# Reshaping a minibinder for a Nesterenkonia FCD domain-containing protein

The binder covered a largely helical surface of its target, an FCD domain-containing protein from Nesterenkonia. Glutamates and small polar residues lay along one side, while the other mixed arginines with histidines and nonpolar side chains. The starting design was a three-helix minibinder of 63 residues.

Target sequence: MTPAPGVRRYSGADYVYSTLREQIISLELPPGQRLRETALAQQMKVSRTPVREALSRLLSENLVEQGPTGGTFVTPLDLEDLRELYLIRSALESVSAREAAQHASPADLAEMADLLEQMERLLDRESETHRLGALLHDVIFRAAGIHRSDEMLRQIRGHLHRYRILSNQSASRREEAFAEHRHIVDAIASRDPDAAEQAIREHVMAAYQEVKAHLQARESAA

Starting binder: MTENEKIVKEAIREKRRQYYAQGIFPDGTELLEIYEQIKKEYPEYIKSDEELDKVFKAAGVVW

All structures and binding effects here were computed rather than measured, and may be mistaken. Each candidate was built on the reference, the best design up to that point, and compared with it. Residues belong to the binder unless marked as the target's.

## 1. Positions 22 and 33

The first candidate combined Q to S at position 22 with E to D at position 33. Q22, in helix 1, grazed target R8, while E33, in helix 2, had no lasting contact. Under these replacements, the predicted interaction was essentially unaffected, and neither was kept. The shorter side chains remained just as peripheral.

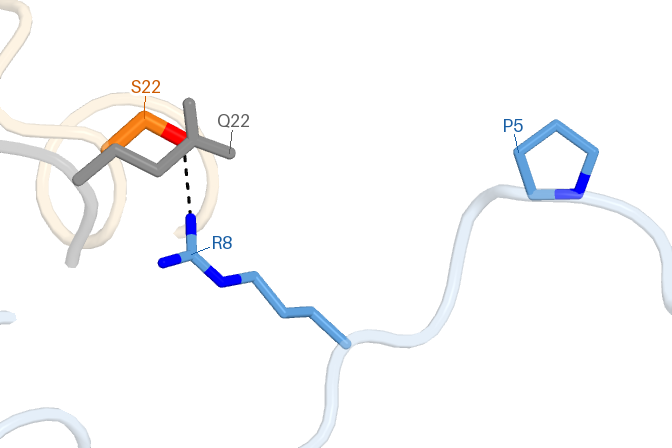
Q to S at position 22 near target P5 and R8, with the old side chain gray, the new one orange and target residues blue. The close-ups each come from a single predicted structure, whose polar contacts are dashed; only those that persist from model to model count as bonds in the text.

## 2. Position 33

E to Q at position 33 removed a charge that had no regular target partner. In this variant, modelled binding was about as strong as in the reference, which stayed. Q33 found no partner either, suggesting that charge mattered little here.

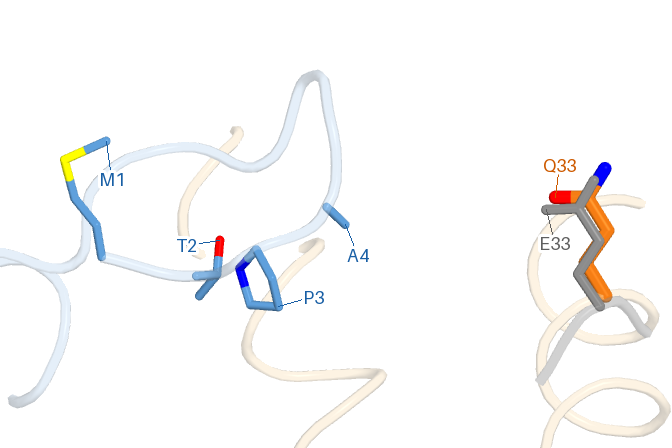
E to Q at position 33, with target M1, T2, P3 and A4.

## 3. Position 17

R to I at position 17 changed a helix 1 residue lying against target S18, T19 and E22. The replacement was predicted to make the binder bind better, and the candidate became the reference. I17 kept those neighbours, and the A21 backbone gained a hydrogen bond to target S18, although Y20 lost its hydrogen bond to target E22 and K57 its salt bridge to target E126. A compact nonpolar side chain probably fitted this patch better than flexible arginine.

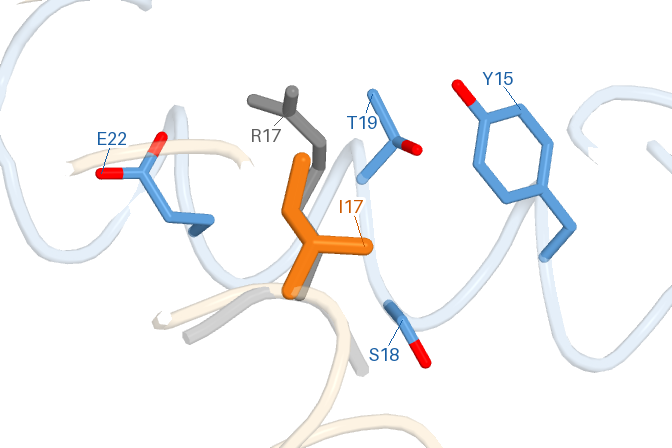
R to I at position 17, with target S18, T19 and E22.

## 4. Position 28

G to D at position 28 added a side chain where the loop before helix 2 skimmed target A134, L135 and D138. Bearing it, the binder was predicted to bind far less strongly, and it was dropped. D28 met target A134 and formed a salt bridge with target R164, but neighbouring F25 left target R157. Crowding, or the loss of glycine's backbone freedom, may have outweighed the new charge pair.

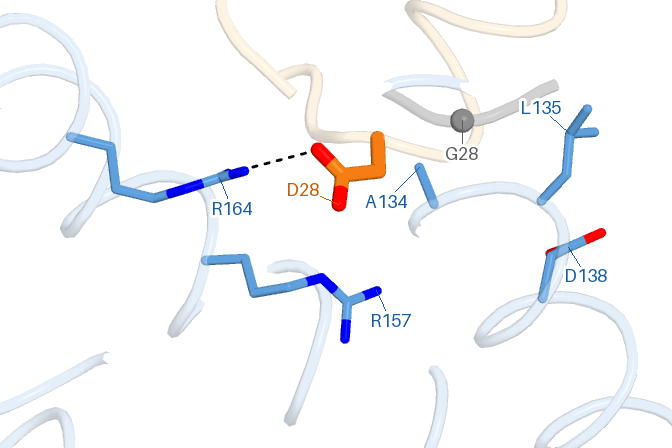
G to D at position 28, with target A134, L135, D138 and R164.

## 5. Positions 30 and 32

Helix 2 received E to Q at position 30 and L to Q at position 32. E30 had formed a salt bridge with target R154, and L32 had rested on target L135. Under the pair, the modelled interaction was disfavoured, so both were discarded. Q30 only brushed target R154, while Q32 stayed against target L135 and hydrogen-bonded to target R131. Either the lost charge or the weaker nonpolar match could have been responsible.

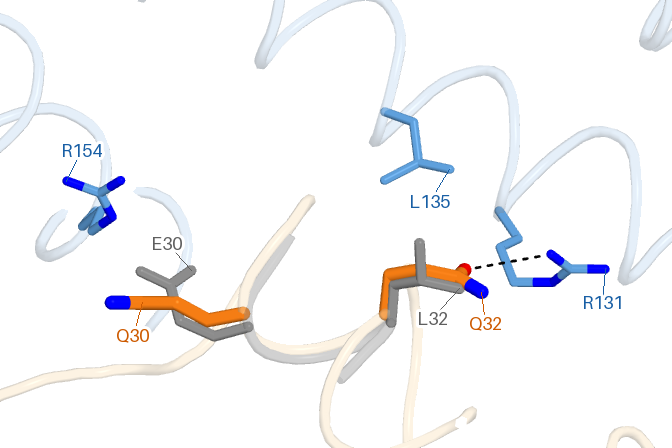
E to Q at position 30 and L to Q at position 32, with target R131, L135 and R154.

## 6. Position 63

W to L at position 63 shrank the terminal residue, which lay against target H130, R131 and A134 and made a backbone hydrogen bond to target R164. In this variant, computed binding was much weaker, and W63 was retained. The candidate could not be placed reliably on the target, so its contacts were unknown. Tryptophan's broad ring was probably an anchor that leucine could not match.

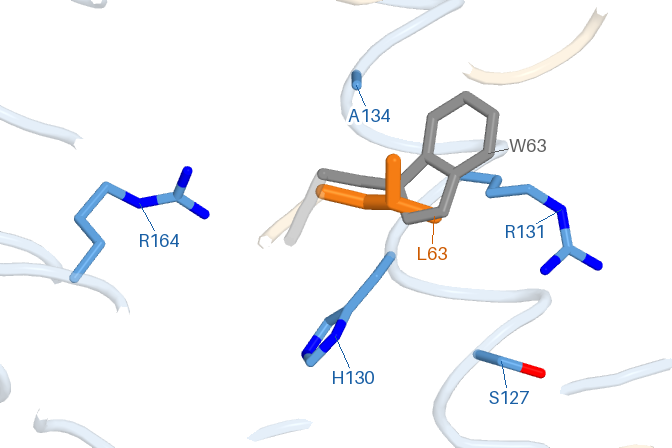
W to L at position 63, with target H130, R131, A134 and R164.

## 7. Position 59

A to Q at position 59 enlarged a helix 3 residue in light contact with target E22 and S26. This was predicted to make binding far worse, and the reference stood. Q59 only grazed target S26, while R13 lost its salt bridge to target E22 and Y20 its contact with target R21. The extra bulk may have disturbed how helix 1 sat.

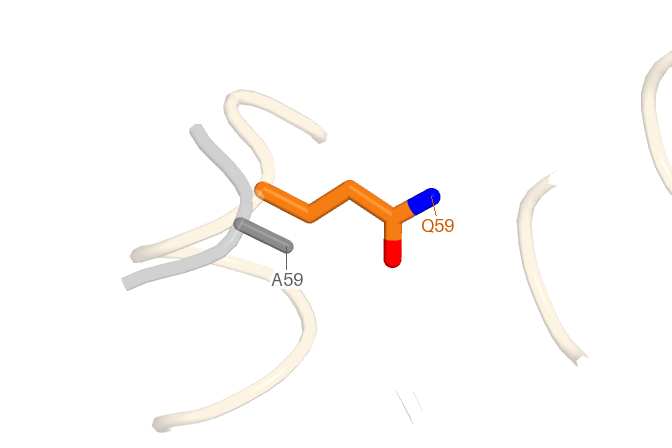
A to Q at position 59, with no target residue close enough to draw.

## 8. Position 57

K to H at position 57 altered a helix 3 lysine with no steady target contact in the reference. Bearing histidine, the binder was expected to bind much less strongly, so K57 stayed. H57 brushed target S127, I17 left target T19 and F25 left target R157, while D49 gained a salt bridge to target R131. These scattered shifts did not clearly explain so large a drop.

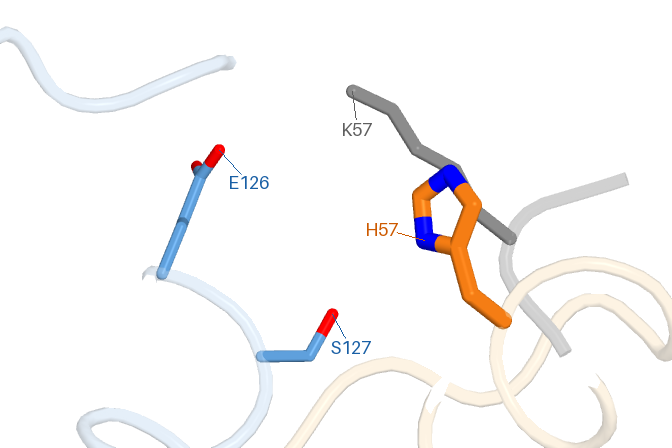
K to H at position 57, with target E126 and S127.

## 9. Position 50

E to Y at position 50 replaced a helix 3 glutamate paired with target R125. Under this replacement, the predicted interaction was strongly disfavoured, and it was set aside. Y50 merely skimmed target E128. Losing the salt bridge was a plausible cause, even though K57 regained its pairing with target E126.

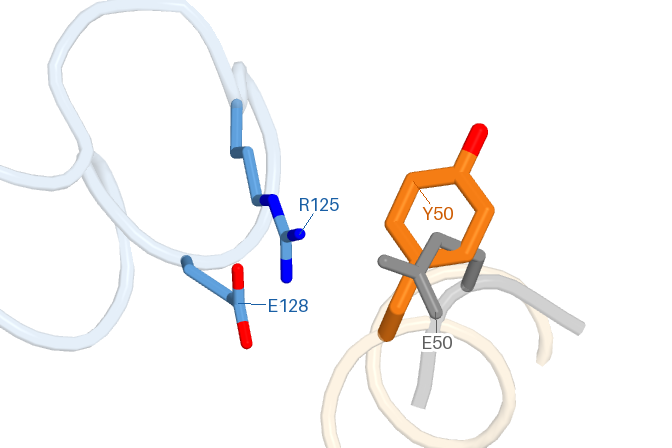
E to Y at position 50, with target R125 and E128.

## 10. Position 21

A to N at position 21 changed the helix 1 residue whose backbone hydrogen-bonded to target S18. In this variant, modelled binding was weaker than in the reference, and A21 remained. N21 leaned on target Y10 without that hydrogen bond, and R13 lost its salt bridge to target E22. A small side chain probably let the helix approach more closely.

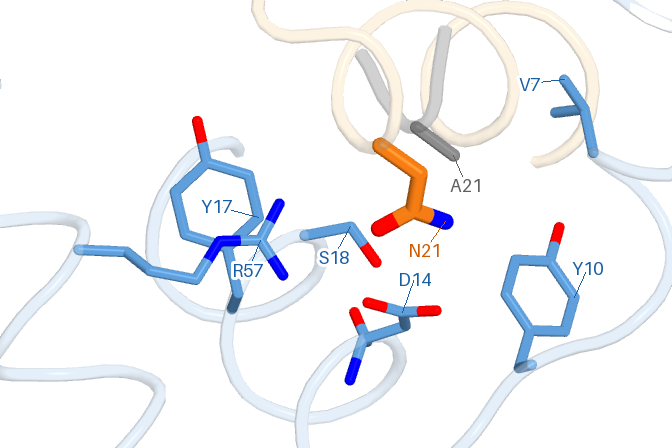
A to N at position 21, with target Y10, Y17 and S18.

## 11. Position 53

D to N at position 53 neutralised a helix 3 residue touching target S127 and close to the like charge of target E128. The replacement was predicted to worsen binding and was not kept. N53 still touched target S127 and hydrogen-bonded to target E128, an apparent local gain. The acid may have mattered more for attracting target R131, its partner in the starting design.

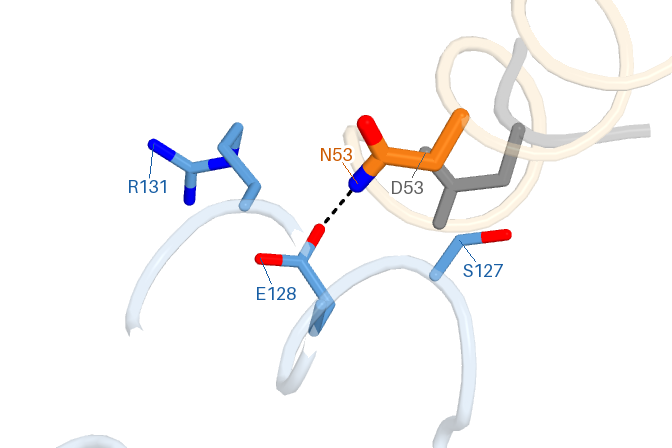
D to N at position 53, with target S127, E128 and R131.

## 12. Position 25

F to D at position 25 swapped a loop ring lying against target R157, G158 and H161 for a short acid. Bearing it, the binder was predicted to bind more strongly, and this became the reference. D25 formed a salt bridge with target R21 and stayed against target R157, adding a backbone hydrogen bond to it. Elsewhere, K57 gained a hydrogen bond to target N168, and E30 lost its pairing with target R154. The flanking arginines apparently suited a carboxylate better than a ring.

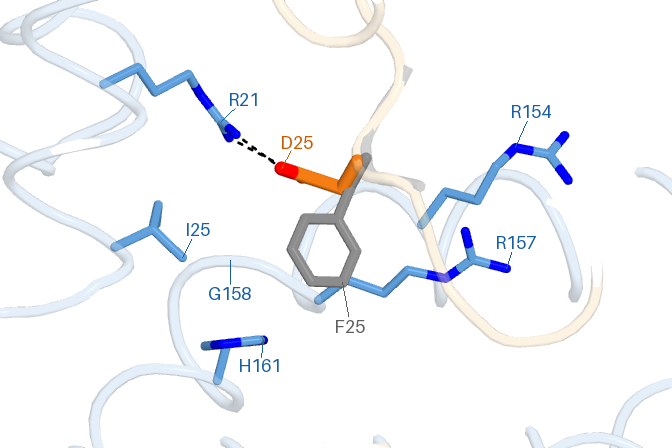
F to D at position 25, with target R21, R157, G158 and H161.

## 13. Position 27

D to N at position 27 neutralised a loop residue that touched target R157 and formed a salt bridge with it. Under this change, the computed interaction was about the same, and the reference held. N27 kept the contact without the salt bridge, suggesting that shape counted for more than charge here.

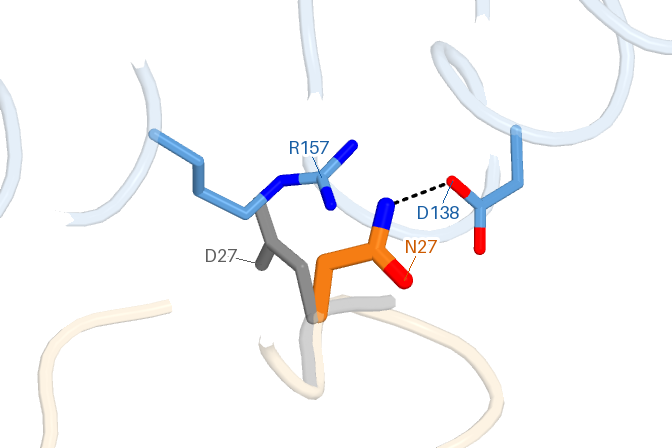
D to N at position 27, with target D138 and R157.

## 14. Positions 13 and 59

This candidate joined R to K at position 13 with A to S at position 59. R13, in helix 1, had salt bridges to target E22 and E28, and A59 grazed target E22 and S26. In this variant, predicted binding was stronger, and both replacements entered the reference. K13 still touched target E22 but paired only with target E28, while S59 kept alanine's light contacts. The contacts did not explain the gain, and neither replacement could be credited alone.

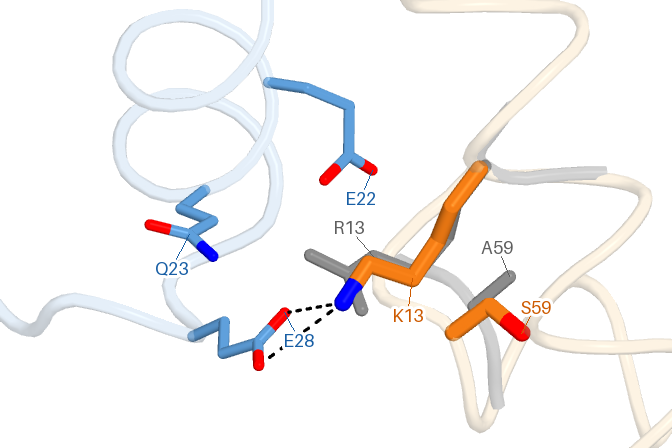
R to K at position 13 and A to S at position 59, with target E22, Q23 and E28.

## 15. Position 54

K to E at position 54 reversed a helix 3 charge with no lasting target contact. It made no clear difference to predicted binding and was not adopted. E54 was equally unengaged, which probably explained the tolerance.

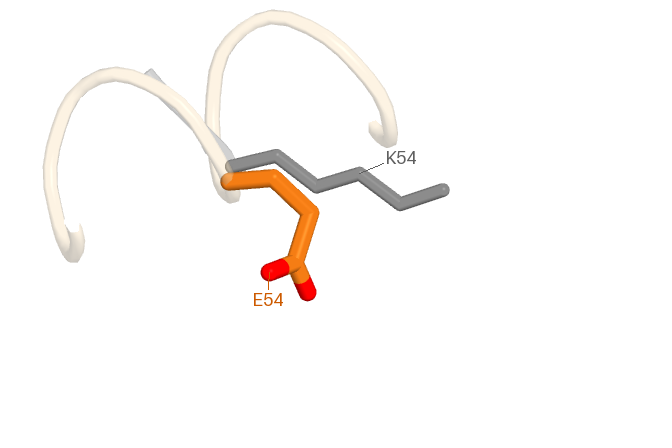
K to E at position 54, with no target residue close enough to draw.

## 16. Position 18

Q to E at position 18 charged a helix 1 residue that brushed target Y10. Bearing it, the binder had roughly unchanged modelled strength, and Q18 stayed. E18 lost that faint contact, which apparently contributed little.

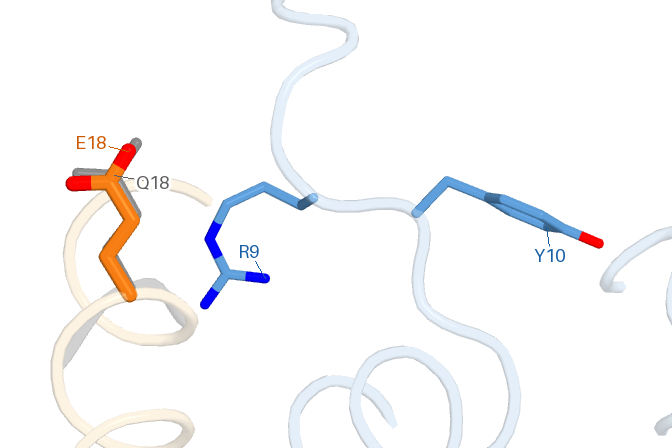
Q to E at position 18, with target R9 and Y10.

## 17. Position 27

D to N at position 27 was tried on the updated reference, where D27 touched target R157 without a salt bridge. Under this replacement, the predicted interaction was again largely unaffected, and D27 was retained. N27 held the same contact, and E30 lost a salt bridge to target R157 at no evident cost.

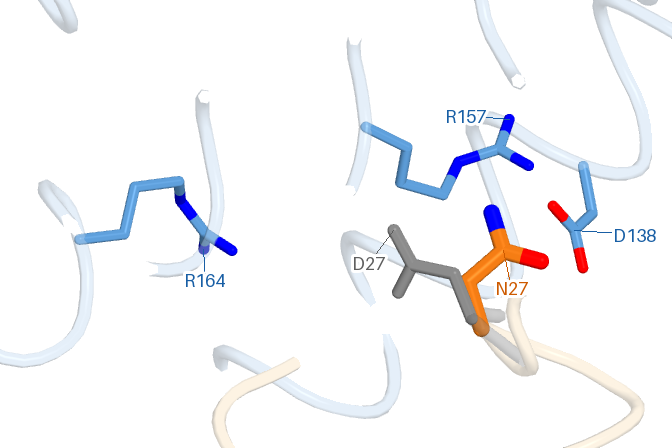
D to N at position 27, with target D138, R157 and R164.

## 18. Position 60

G to I at position 60 put a branched side chain in the terminal loop, where the glycine backbone hydrogen-bonded to target H161. In this variant, computed binding was far weaker, and G60 was kept. I60 made no steady contact and the binder shifted, separating I17 from target T19 and breaking the hydrogen bond from Y35 to target R131. The loop probably needed a conformation or close approach that isoleucine prevented.

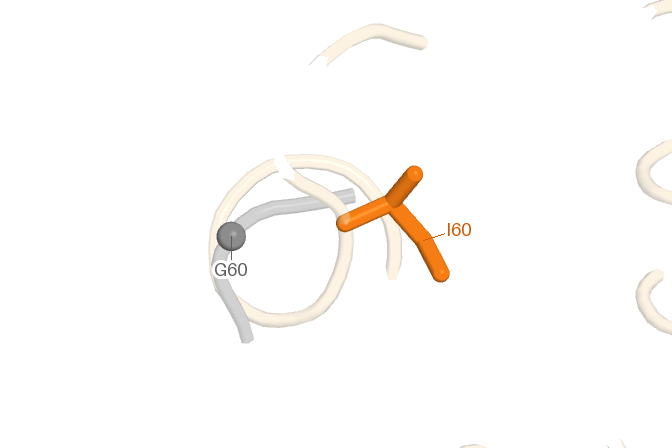
G to I at position 60, with the old binder laid onto the new pose and no target residue close enough to draw.

## What the target wants from a binder

The best design was candidate 14, carrying K13, I17, D25 and S59. It was predicted to bind far better than the starting design, with a confidently modelled interface.

Final binder: MTENEKIVKEAIKEKRIQYYAQGIDPDGTELLEIYEQIKKEYPEYIKSDEELDKVFKASGVVW

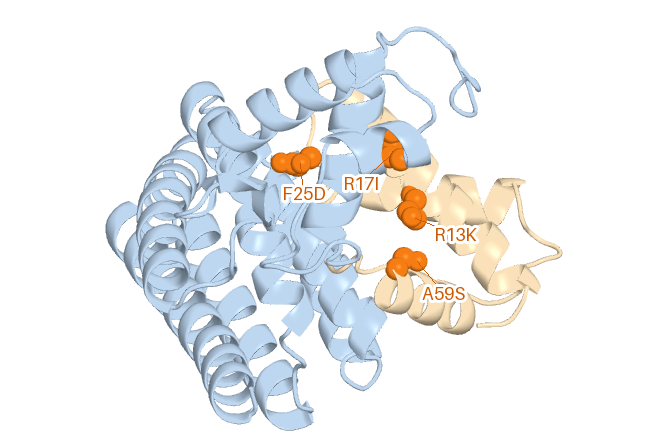
The whole final complex, with the target pale blue, the binder pale orange and side chains that differ from the start as orange spheres.

Along helix 1, the predictions favoured compact, nonpolar I17 over target S18 and T19, with small A21 nearby. Basic K13 and R16 faced target E28 and E22, and Y20 lay across target S18, R21 and E22. Between target R21 and R157, they favoured an acid at position 25.

On the other side, they favoured the large ring of W63 against target H130, R131 and A134. L32 met target L135, Y35 met target R131 and V62 met target I165, though none was tested alone. Helix 3 fared better in the predictions with acids at positions 50 and 53 and lysine at 57, although E50 made no steady contact in the final model.

The predictions argued against replacing the glycines at 28 and 60, adding bulk at 21 or 59, or shrinking W63, and a new hydrogen bond or salt bridge did not by itself signal a gain. Positions 18, 22, 27, 33 and 54 tolerated the replacements tried.